Substitutions in a nanobody designed against HypA

The target is the hydrogenase maturation factor HypA from a Calditrichota bacterium.

Target sequence: MHEMSIAMNILDIVERTAQVNGAAAVKDIFIDVGALAGVMIPSLEFGLEVAKRNTRARLAAIHIREIEGRGRCPTCGGTFPMGFYIEPCPQCEDSYLSMTSGNELRVREIEVEKN

Starting nanobody, numbered sequentially along the chain: QVQLQESGGGLVAAGGSLRLSCAASGNTFGIHAMGWYRQAPGKERELVASINNGGTTYYADSVKGRFTISRDNAKNTVYLAMASLKPEDTAVYYCAAADGPGPGGRQVVFINPDYWGQGTQVTVSS

Backbone model:
Amino acid sequence: MHEMSIAMNILDIVERTAQVNGAAAVKDIFIDVGALAGVMIPSLEFGLEVAKRNTRARLAAIHIREIEGRGRCPTCGGTFPMGFYIEPCPQCEDSYLSMTSGNELRVREIEVEKN
Amino acid sequence: QVQLQESGGGLVAAGGSLRLSCAASGNTFGIHAMGWYRQAPGKERELVASINNGGTTYYADSVKGRFTISRDNAKNTVYLAMASLKPEDTAVYYCAAADGPGPGGRQVVFINPDYWGQGTQVTVSS
């Protein structure tokens, strides 16, 4: 359900981009998904296969890049891997990491055949 | 990290020509496509041209036939040759690059490229 709504929004972006740029067909869709974005990638892939039907992207290959969660400690300024939304700084006793990556959910690019 | 540095902007009379350069430095191994955006005052940034590692190019309809994108792989540099310039081409021109595997051989239309340059101003006077 959540992933299906995301997939439909992604295909809306792809279809508008293809239309504006005069593309006859979309052959590849490249997507960034953060490890901490709350998205199950297999469910998103399924939703995208459904959502791309009857669009310029109906035959497109879907390419998902997972982006590592990372955070910065506001106390020491260090950057560390971040596996959870609330994660303590590994070096500072009373500080928590502020996420700097891992919440991505975006279309990076499409590859097209132009008319 | 990849850093993109544009050069070649400036003031030019209508009908004139300019050549923009974008040099990529840092960890450029994974770059599969580079391109140019522009942003005129009060307008949204628009994709102007792109070129992939295989030399396949894309052009926006507004510049087709007047602009040529090319690349020098030895220098990790991409060029935008702009001819028959119009006042409407006045904008800040940004270099952009996409990282990661691409299928190759097809035109690339960026939506959210991985890297941006700082921009170079092109002003076309009437």

All structures and binding changes described here are computational predictions, and none has been measured.

The first candidate carries Y59H in CDR2, where Tyr59 forms a hydrogen bond through its backbone to Lys114 of the target. The calculation is indifferent to the change, and the starting design remains the reference, the best design so far. His59 only grazes Lys114, which suggests that the original bond contributes little.

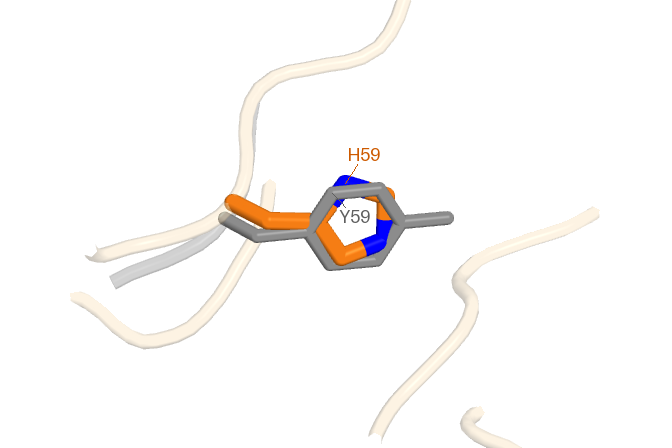
The Y59H site, with no target residue near enough to draw; close-ups show the old side chain in gray, the new one in orange and target residues in blue. Throughout, dashed lines are the polar contacts of just the one model drawn; the text follows the consensus of the predictions, so the two can differ.

V109I alters a CDR3 valine that pairs backbone to backbone with the target's strand at Ile110 and rests against its Ile110 and Val112 side chains. This candidate is favored by the calculation and becomes the reference. Ile109 keeps those contacts and also reaches Asn21 on a target helix, while the binder's Pro103 loses contact with target Asp28. Isoleucine shares the β-branching that suits valine to a strand, and its extra carbon probably fills the space between strand and helix more completely.

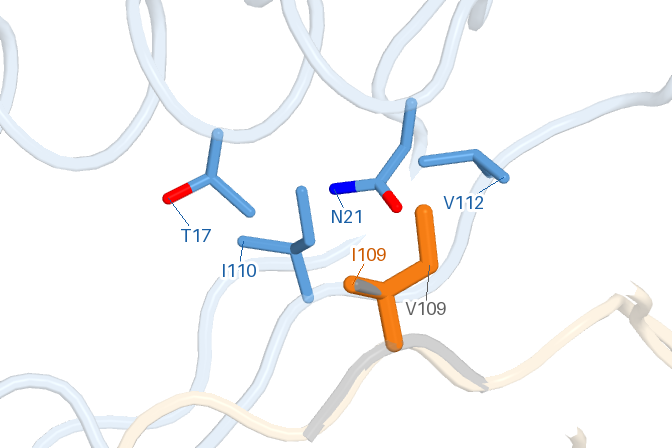
V109I beside target residues Thr17, Asn21, Ile110 and Val112.

D99N removes the charge from a CDR3 aspartate at the fringe of the target's Arg65 and Arg108. The result is essentially unchanged, so the substitution is not retained. Asn99 makes a backbone hydrogen bond to Arg65, but neither this bond nor the lost charge appears to matter much.

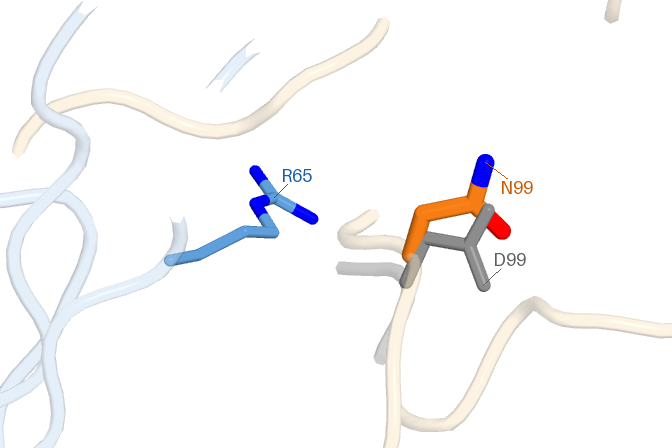
D99N with the target's Arg65.

At the neighboring CDR3 position, A98K replaces an alanine that has only marginal contact with target Glu109. The calculation strongly disfavors it. No reliable binding arrangement emerges, so new contacts cannot be assigned. Although lysine could in principle pair with the glutamate, there may be too little room for a long, charged side chain at the base of the loop.

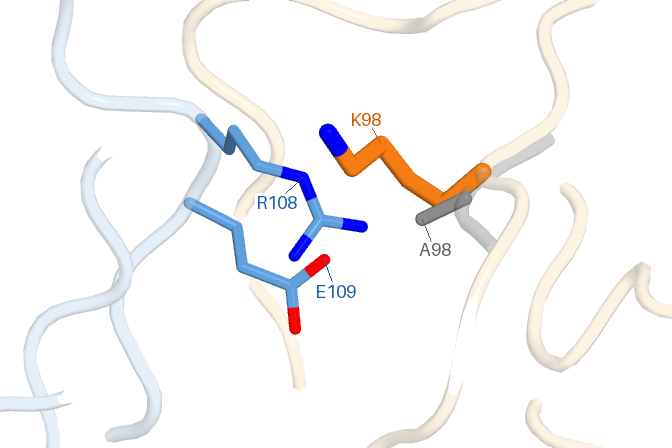
A98K near Arg108 and Glu109 of the target.

Asn112 of CDR3, shortened by N112A, engages the target in three ways: it lies against Arg106, hydrogen-bonds to the backbone of Val107, and pairs through its own backbone with Arg108. The candidate is disfavored, and the reference stands. The placement of the nanobody becomes uncertain. Alanine lacks the side-chain amide, whose bond to Val107 plausibly secures this end of the paired strands.

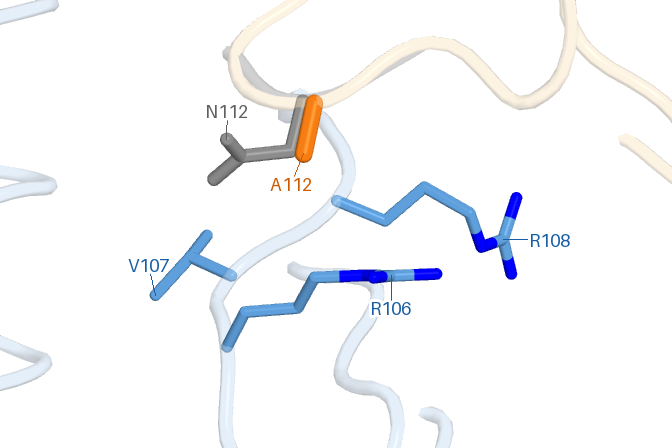
N112A with target residues Arg106, Val107 and Arg108.

D99Y returns to the binder's Asp99, with its slight contacts to target Arg65 and Arg108, and introduces an aromatic ring. The calculation shows no real preference, and aspartate stays. Like asparagine, tyrosine forms a backbone hydrogen bond to Arg65. That three such different residues perform alike suggests that the side chain here has little part in the interface.

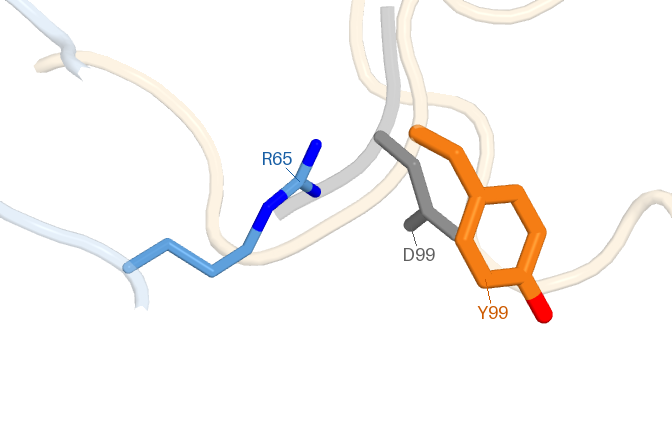
D99Y alongside Arg65 of the target.

Q107P replaces a CDR3 glutamine that shares a backbone hydrogen bond with target Val112 and leans on target Lys114. The calculation favors proline, which joins V109I in the reference. Pro107 preserves the backbone bond, evidently through its carbonyl since proline has no amide hydrogen, and its ring settles against Val112. Target Glu111 gains a hydrogen bond from the backbone of the binder's Gly104 and a salt bridge with the binder's Arg106, but loses contact with its Val108. The binder's Tyr58 shifts its hydrogen bond to the backbone of target Asn21. Proline restricts backbone rotation and may hold the loop in a shape suited to strand pairing.

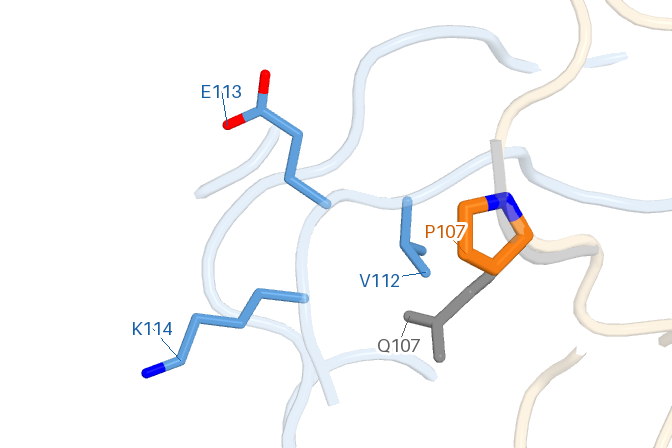
Q107P with Val112, Glu113 and Lys114 of the target.

Nearby in CDR3, P103G removes a proline ring that in the current reference rests on target Glu111. This substitution is strongly favored and is carried forward with V109I and Q107P. The backbones of the binder's Gly103, Gly105 and Arg106 now join Gly104 in hydrogen bonding to Glu111. The binder's Arg106 gives up its salt bridge and packing with that glutamate, and Tyr58 regains its earlier bond to target Asn21. Glycine supplies an amide hydrogen and permits backbone angles closed to other residues, which probably lets the loop curl around the carboxylate and offer it several donors at once.

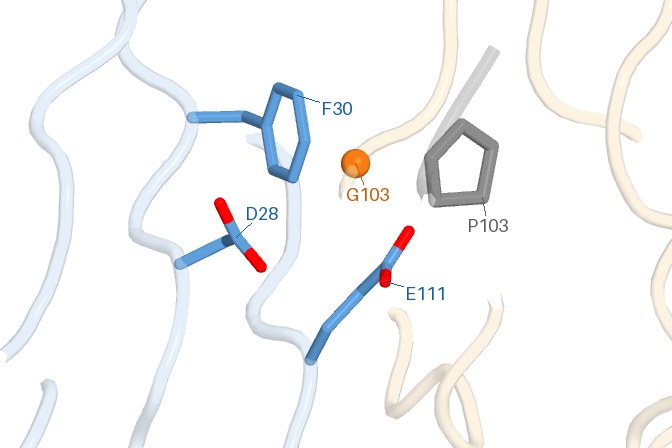
P103G with target residues Asp28, Phe30 and Glu111.

F110R places a positive charge at Phe110 of CDR3, which makes only glancing contact with the target's Arg108 and Glu109. It is heavily disfavored by the calculation and is discarded. The complex has no dependable predicted arrangement. Repulsion from Arg108 is possible, as is the loss of a ring that supports the loop, but the sparse original contacts do not account for so large an effect.

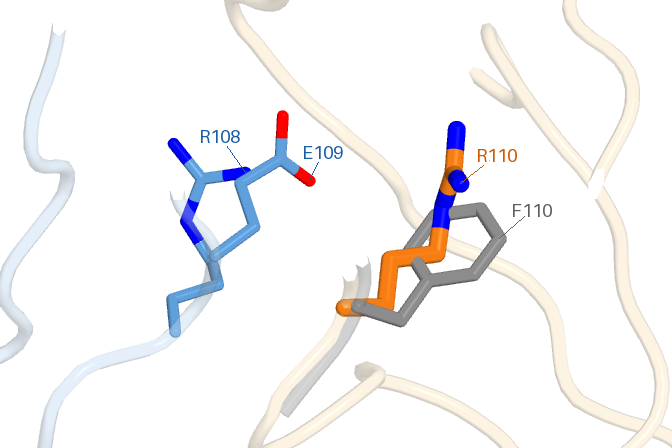
F110R near the target's Arg108 and Glu109.

F110L keeps the same position hydrophobic, again replacing the ring that skims target Arg108 and Glu109. This candidate is also disfavored, though less severely. Leu110 lies against Glu109, while the binder's Gly105 loses its backbone bond to target Glu111. Since even an uncharged replacement falls short despite closer contact, phenylalanine may serve mainly to maintain the shape of CDR3.

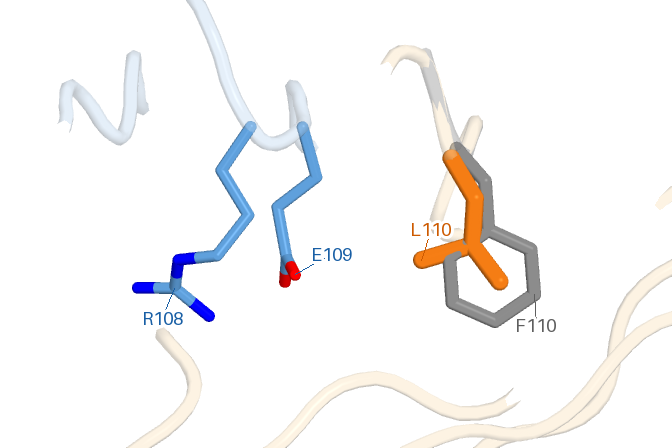
F110L with Arg108 and Glu109 of the target.

G103L adds a branched side chain to the binder's Gly103, whose backbone bonds to target Glu111. The calculation disfavors it by a wide margin. Leu103 retains that bond and contacts Asp28, Phe30 and His63 of the target. The binder's Arg106 gains a salt bridge to Asp28, and its Tyr58 trades the hydrogen bond with target Asn21 for contact with target Val112. However, the binder's Gly105 and Arg106 both lose their backbone bonds to Glu111. The added packing apparently cannot compensate for disturbing the loop around the glutamate.

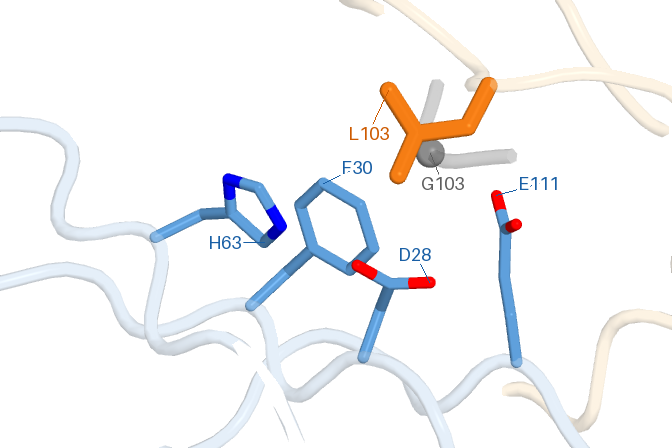
G103L among target residues Asp28, Phe30, His63 and Glu111.

With G103Y, an aromatic residue takes the place of the same glycine bonded to target Glu111. It too is strongly disfavored, and glycine is kept. Tyr103 bonds to Glu111 through its backbone and meets the target's Phe30 and His63, but the binder's Gly104 and Gly105 release Glu111, and Tyr58 shifts as it does with leucine. An amide hydrogen at position 103 therefore seems insufficient. Proline, leucine and tyrosine all leave fewer backbone bonds to the glutamate, pointing to a need for the small size and flexibility of glycine.

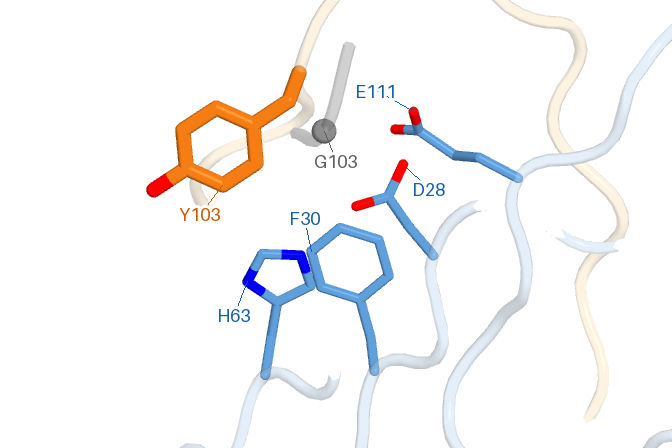
G103Y with the target's Asp28, Phe30, His63 and Glu111.

G102H changes the preceding CDR3 glycine, which only brushes target Phe30 and Glu111. The candidate is markedly disfavored relative to the reference. His102 itself makes little contact, yet the loop's interactions change: the backbones of the binder's Asp99 and Pro101 bond to target Arg108, and the binder's Arg106 pairs with target Asp28. Meanwhile, its Gly104 and Gly105 lose their bonds to Glu111, and its Tyr58 loses the bond to target Asn21. Gly102 probably enables the turn that presents its neighbors to the glutamate.

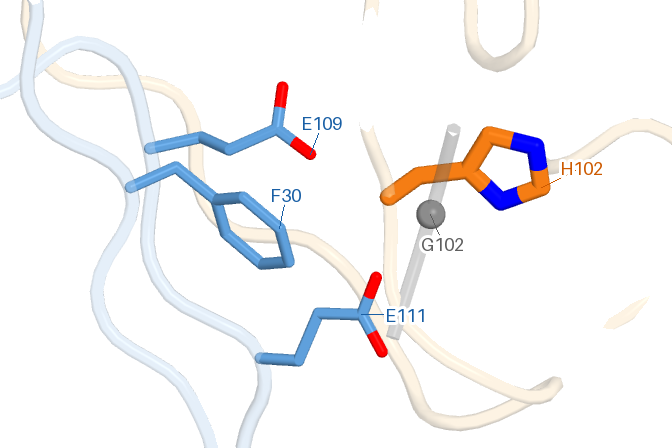
G102H near Phe30, Glu109 and Glu111 of the target.

In CDR2, T57S removes a methyl group from a threonine whose backbone bonds to target Lys114. The calculation treats the change as neutral, leaving threonine in place. Ser57 has no persistent contact with the target. As with Y59H, a CDR2 backbone bond to this lysine appears dispensable.

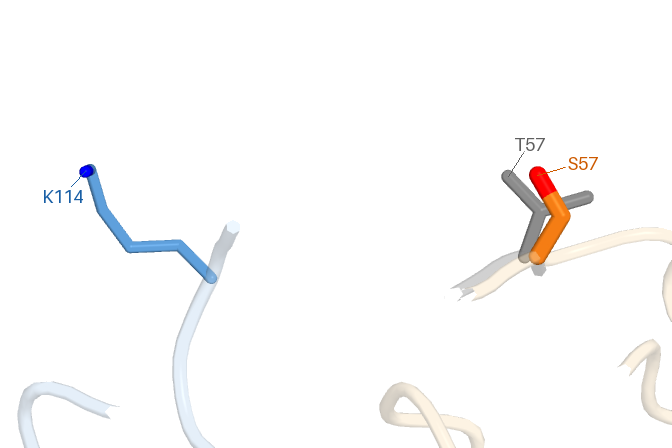
T57S with target Lys114.

N112L substitutes a nonpolar residue of similar size for the CDR3 asparagine that contacts the target's Arg106, Val107 and Arg108. Leucine is disfavored by the calculation. It maintains the backbone pairing with Arg108 and lies against both arginines, and the binder's Ile111 also gains contact with Arg108. The hydrogen bond to Val107 disappears, however, as does the bond from the binder's Gly105 to target Glu111. Filling the space is apparently no substitute for the polar amide.

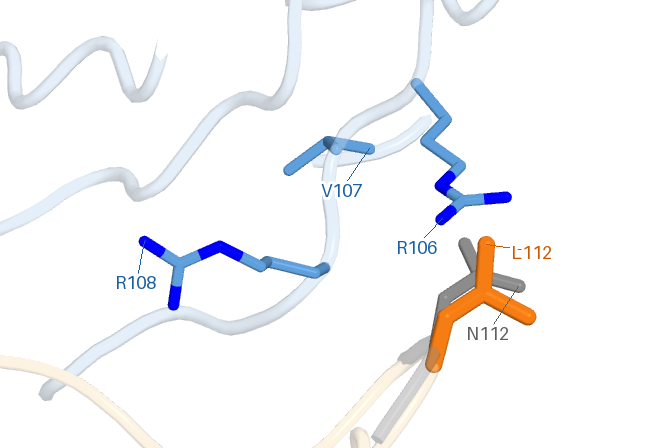
N112L beside the target's Arg106, Val107 and Arg108.

N112G removes that side chain altogether, at the same site along target Arg106, Val107 and Arg108. Again the candidate is disfavored, and asparagine remains. Gly112 bonds through its backbone to both arginines, and the binder's Asp114 gains a salt bridge with target Arg106, but the Val107 bond and the Gly105 bond to target Glu111 are absent. Alanine, leucine and glycine all lack a side chain able to hydrogen-bond to Val107, the simplest explanation for their shared outcome.

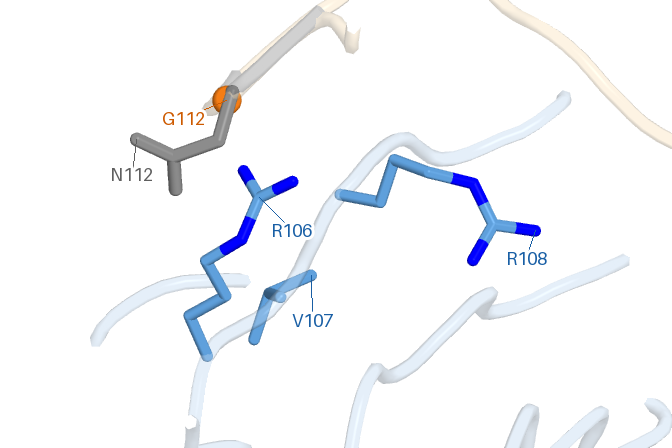
N112G with Arg106, Val107 and Arg108 of the target.

Y58F deletes the hydroxyl of a CDR2 tyrosine that both hydrogen-bonds to and rests against target Asn21. The candidate is level with the reference and is not adopted. Phe58 loses the bond but contacts the target's Asn21, Val112 and Lys114. Either the hydroxyl contributes little, or the broader packing offsets its loss.

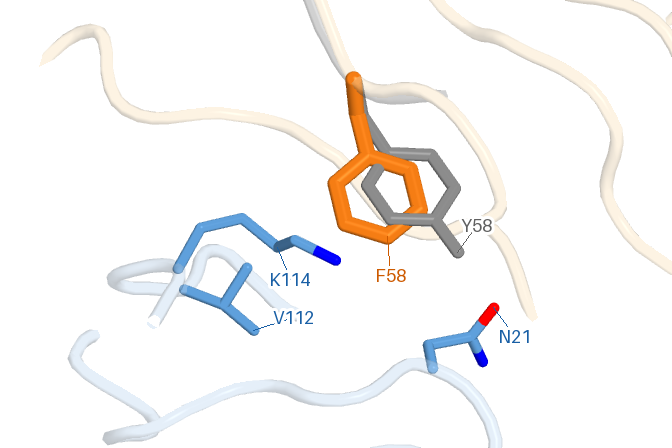
Y58F with target residues Asn21, Val112 and Lys114.

I111V shortens a CDR3 isoleucine that touches Ile13 and Thr17 on the target helix and Val107 on its strand, while pairing with the backbone of its Arg108. The calculation registers little difference, so isoleucine stays. Val111 no longer reaches the helix but keeps the Val107 contact and the backbone pairing, which seem to be the more important interactions here.

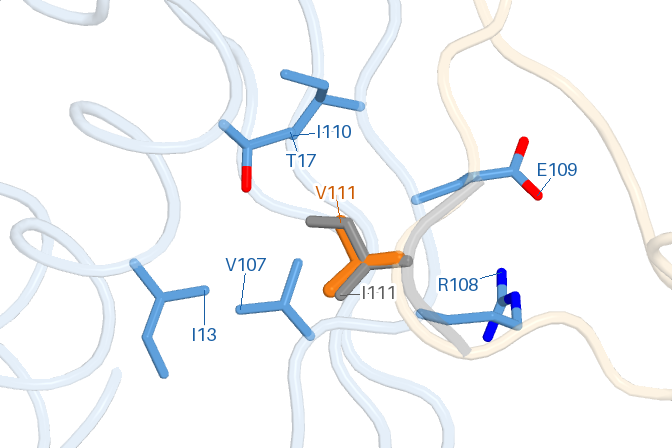
I111V among the target's Ile13, Thr17, Val107, Arg108, Glu109 and Ile110.

The best design overall is P103G+Q107P+V109I. The calculation strongly favors it over the starting nanobody, and its interface is predicted with confidence.

Final sequence: QVQLQESGGGLVAAGGSLRLSCAASGNTFGIHAMGWYRQAPGKERELVASINNGGTTYYADSVKGRFTISRDNAKNTVYLAMASLKPEDTAVYYCAAADGPGGGGRPVIFINPDYWGQGTQVTVSS

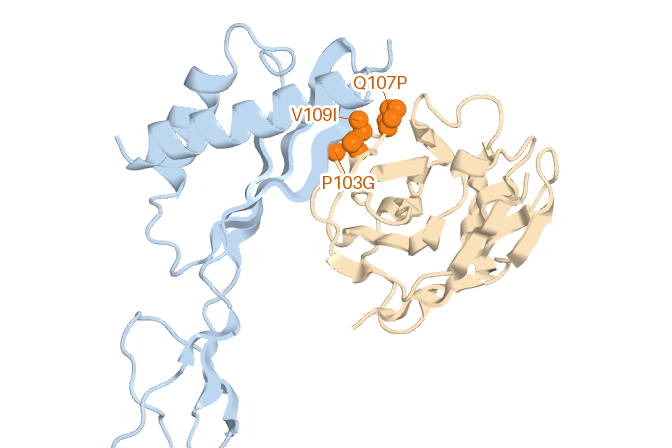
The whole final complex, with the target in pale blue, the binder in pale orange and side chains that differ from the start as orange spheres.

The predictions favor a binder whose CDR3 pairs with the exposed edge of a HypA strand, with binder positions 107, 109 and 112 (together with 111) bonding to the backbone at target Val112, Ile110 and Arg108. Along this segment, they prefer proline at 107, isoleucine at 109 to reach toward the helix, and asparagine at 112 to bond with target Val107. Either isoleucine or valine serves at 111, and phenylalanine is preferred at 110 despite its slight contact. The other focus is target Glu111, best met by a glycine-rich turn in which the backbone of binder residues 103 to 106 surrounds the carboxylate. Binder positions 57, 58, 59 and 99 tolerate the substitutions tried without benefiting from them.

The changes to avoid, according to the calculation, are bulky side chains at binder positions 102 and 103, lysine at 98, arginine or leucine at 110, and loss of the amide at 112. Additional packing or salt bridges do not improve predicted binding in the candidates that also lose backbone bonds to target Glu111.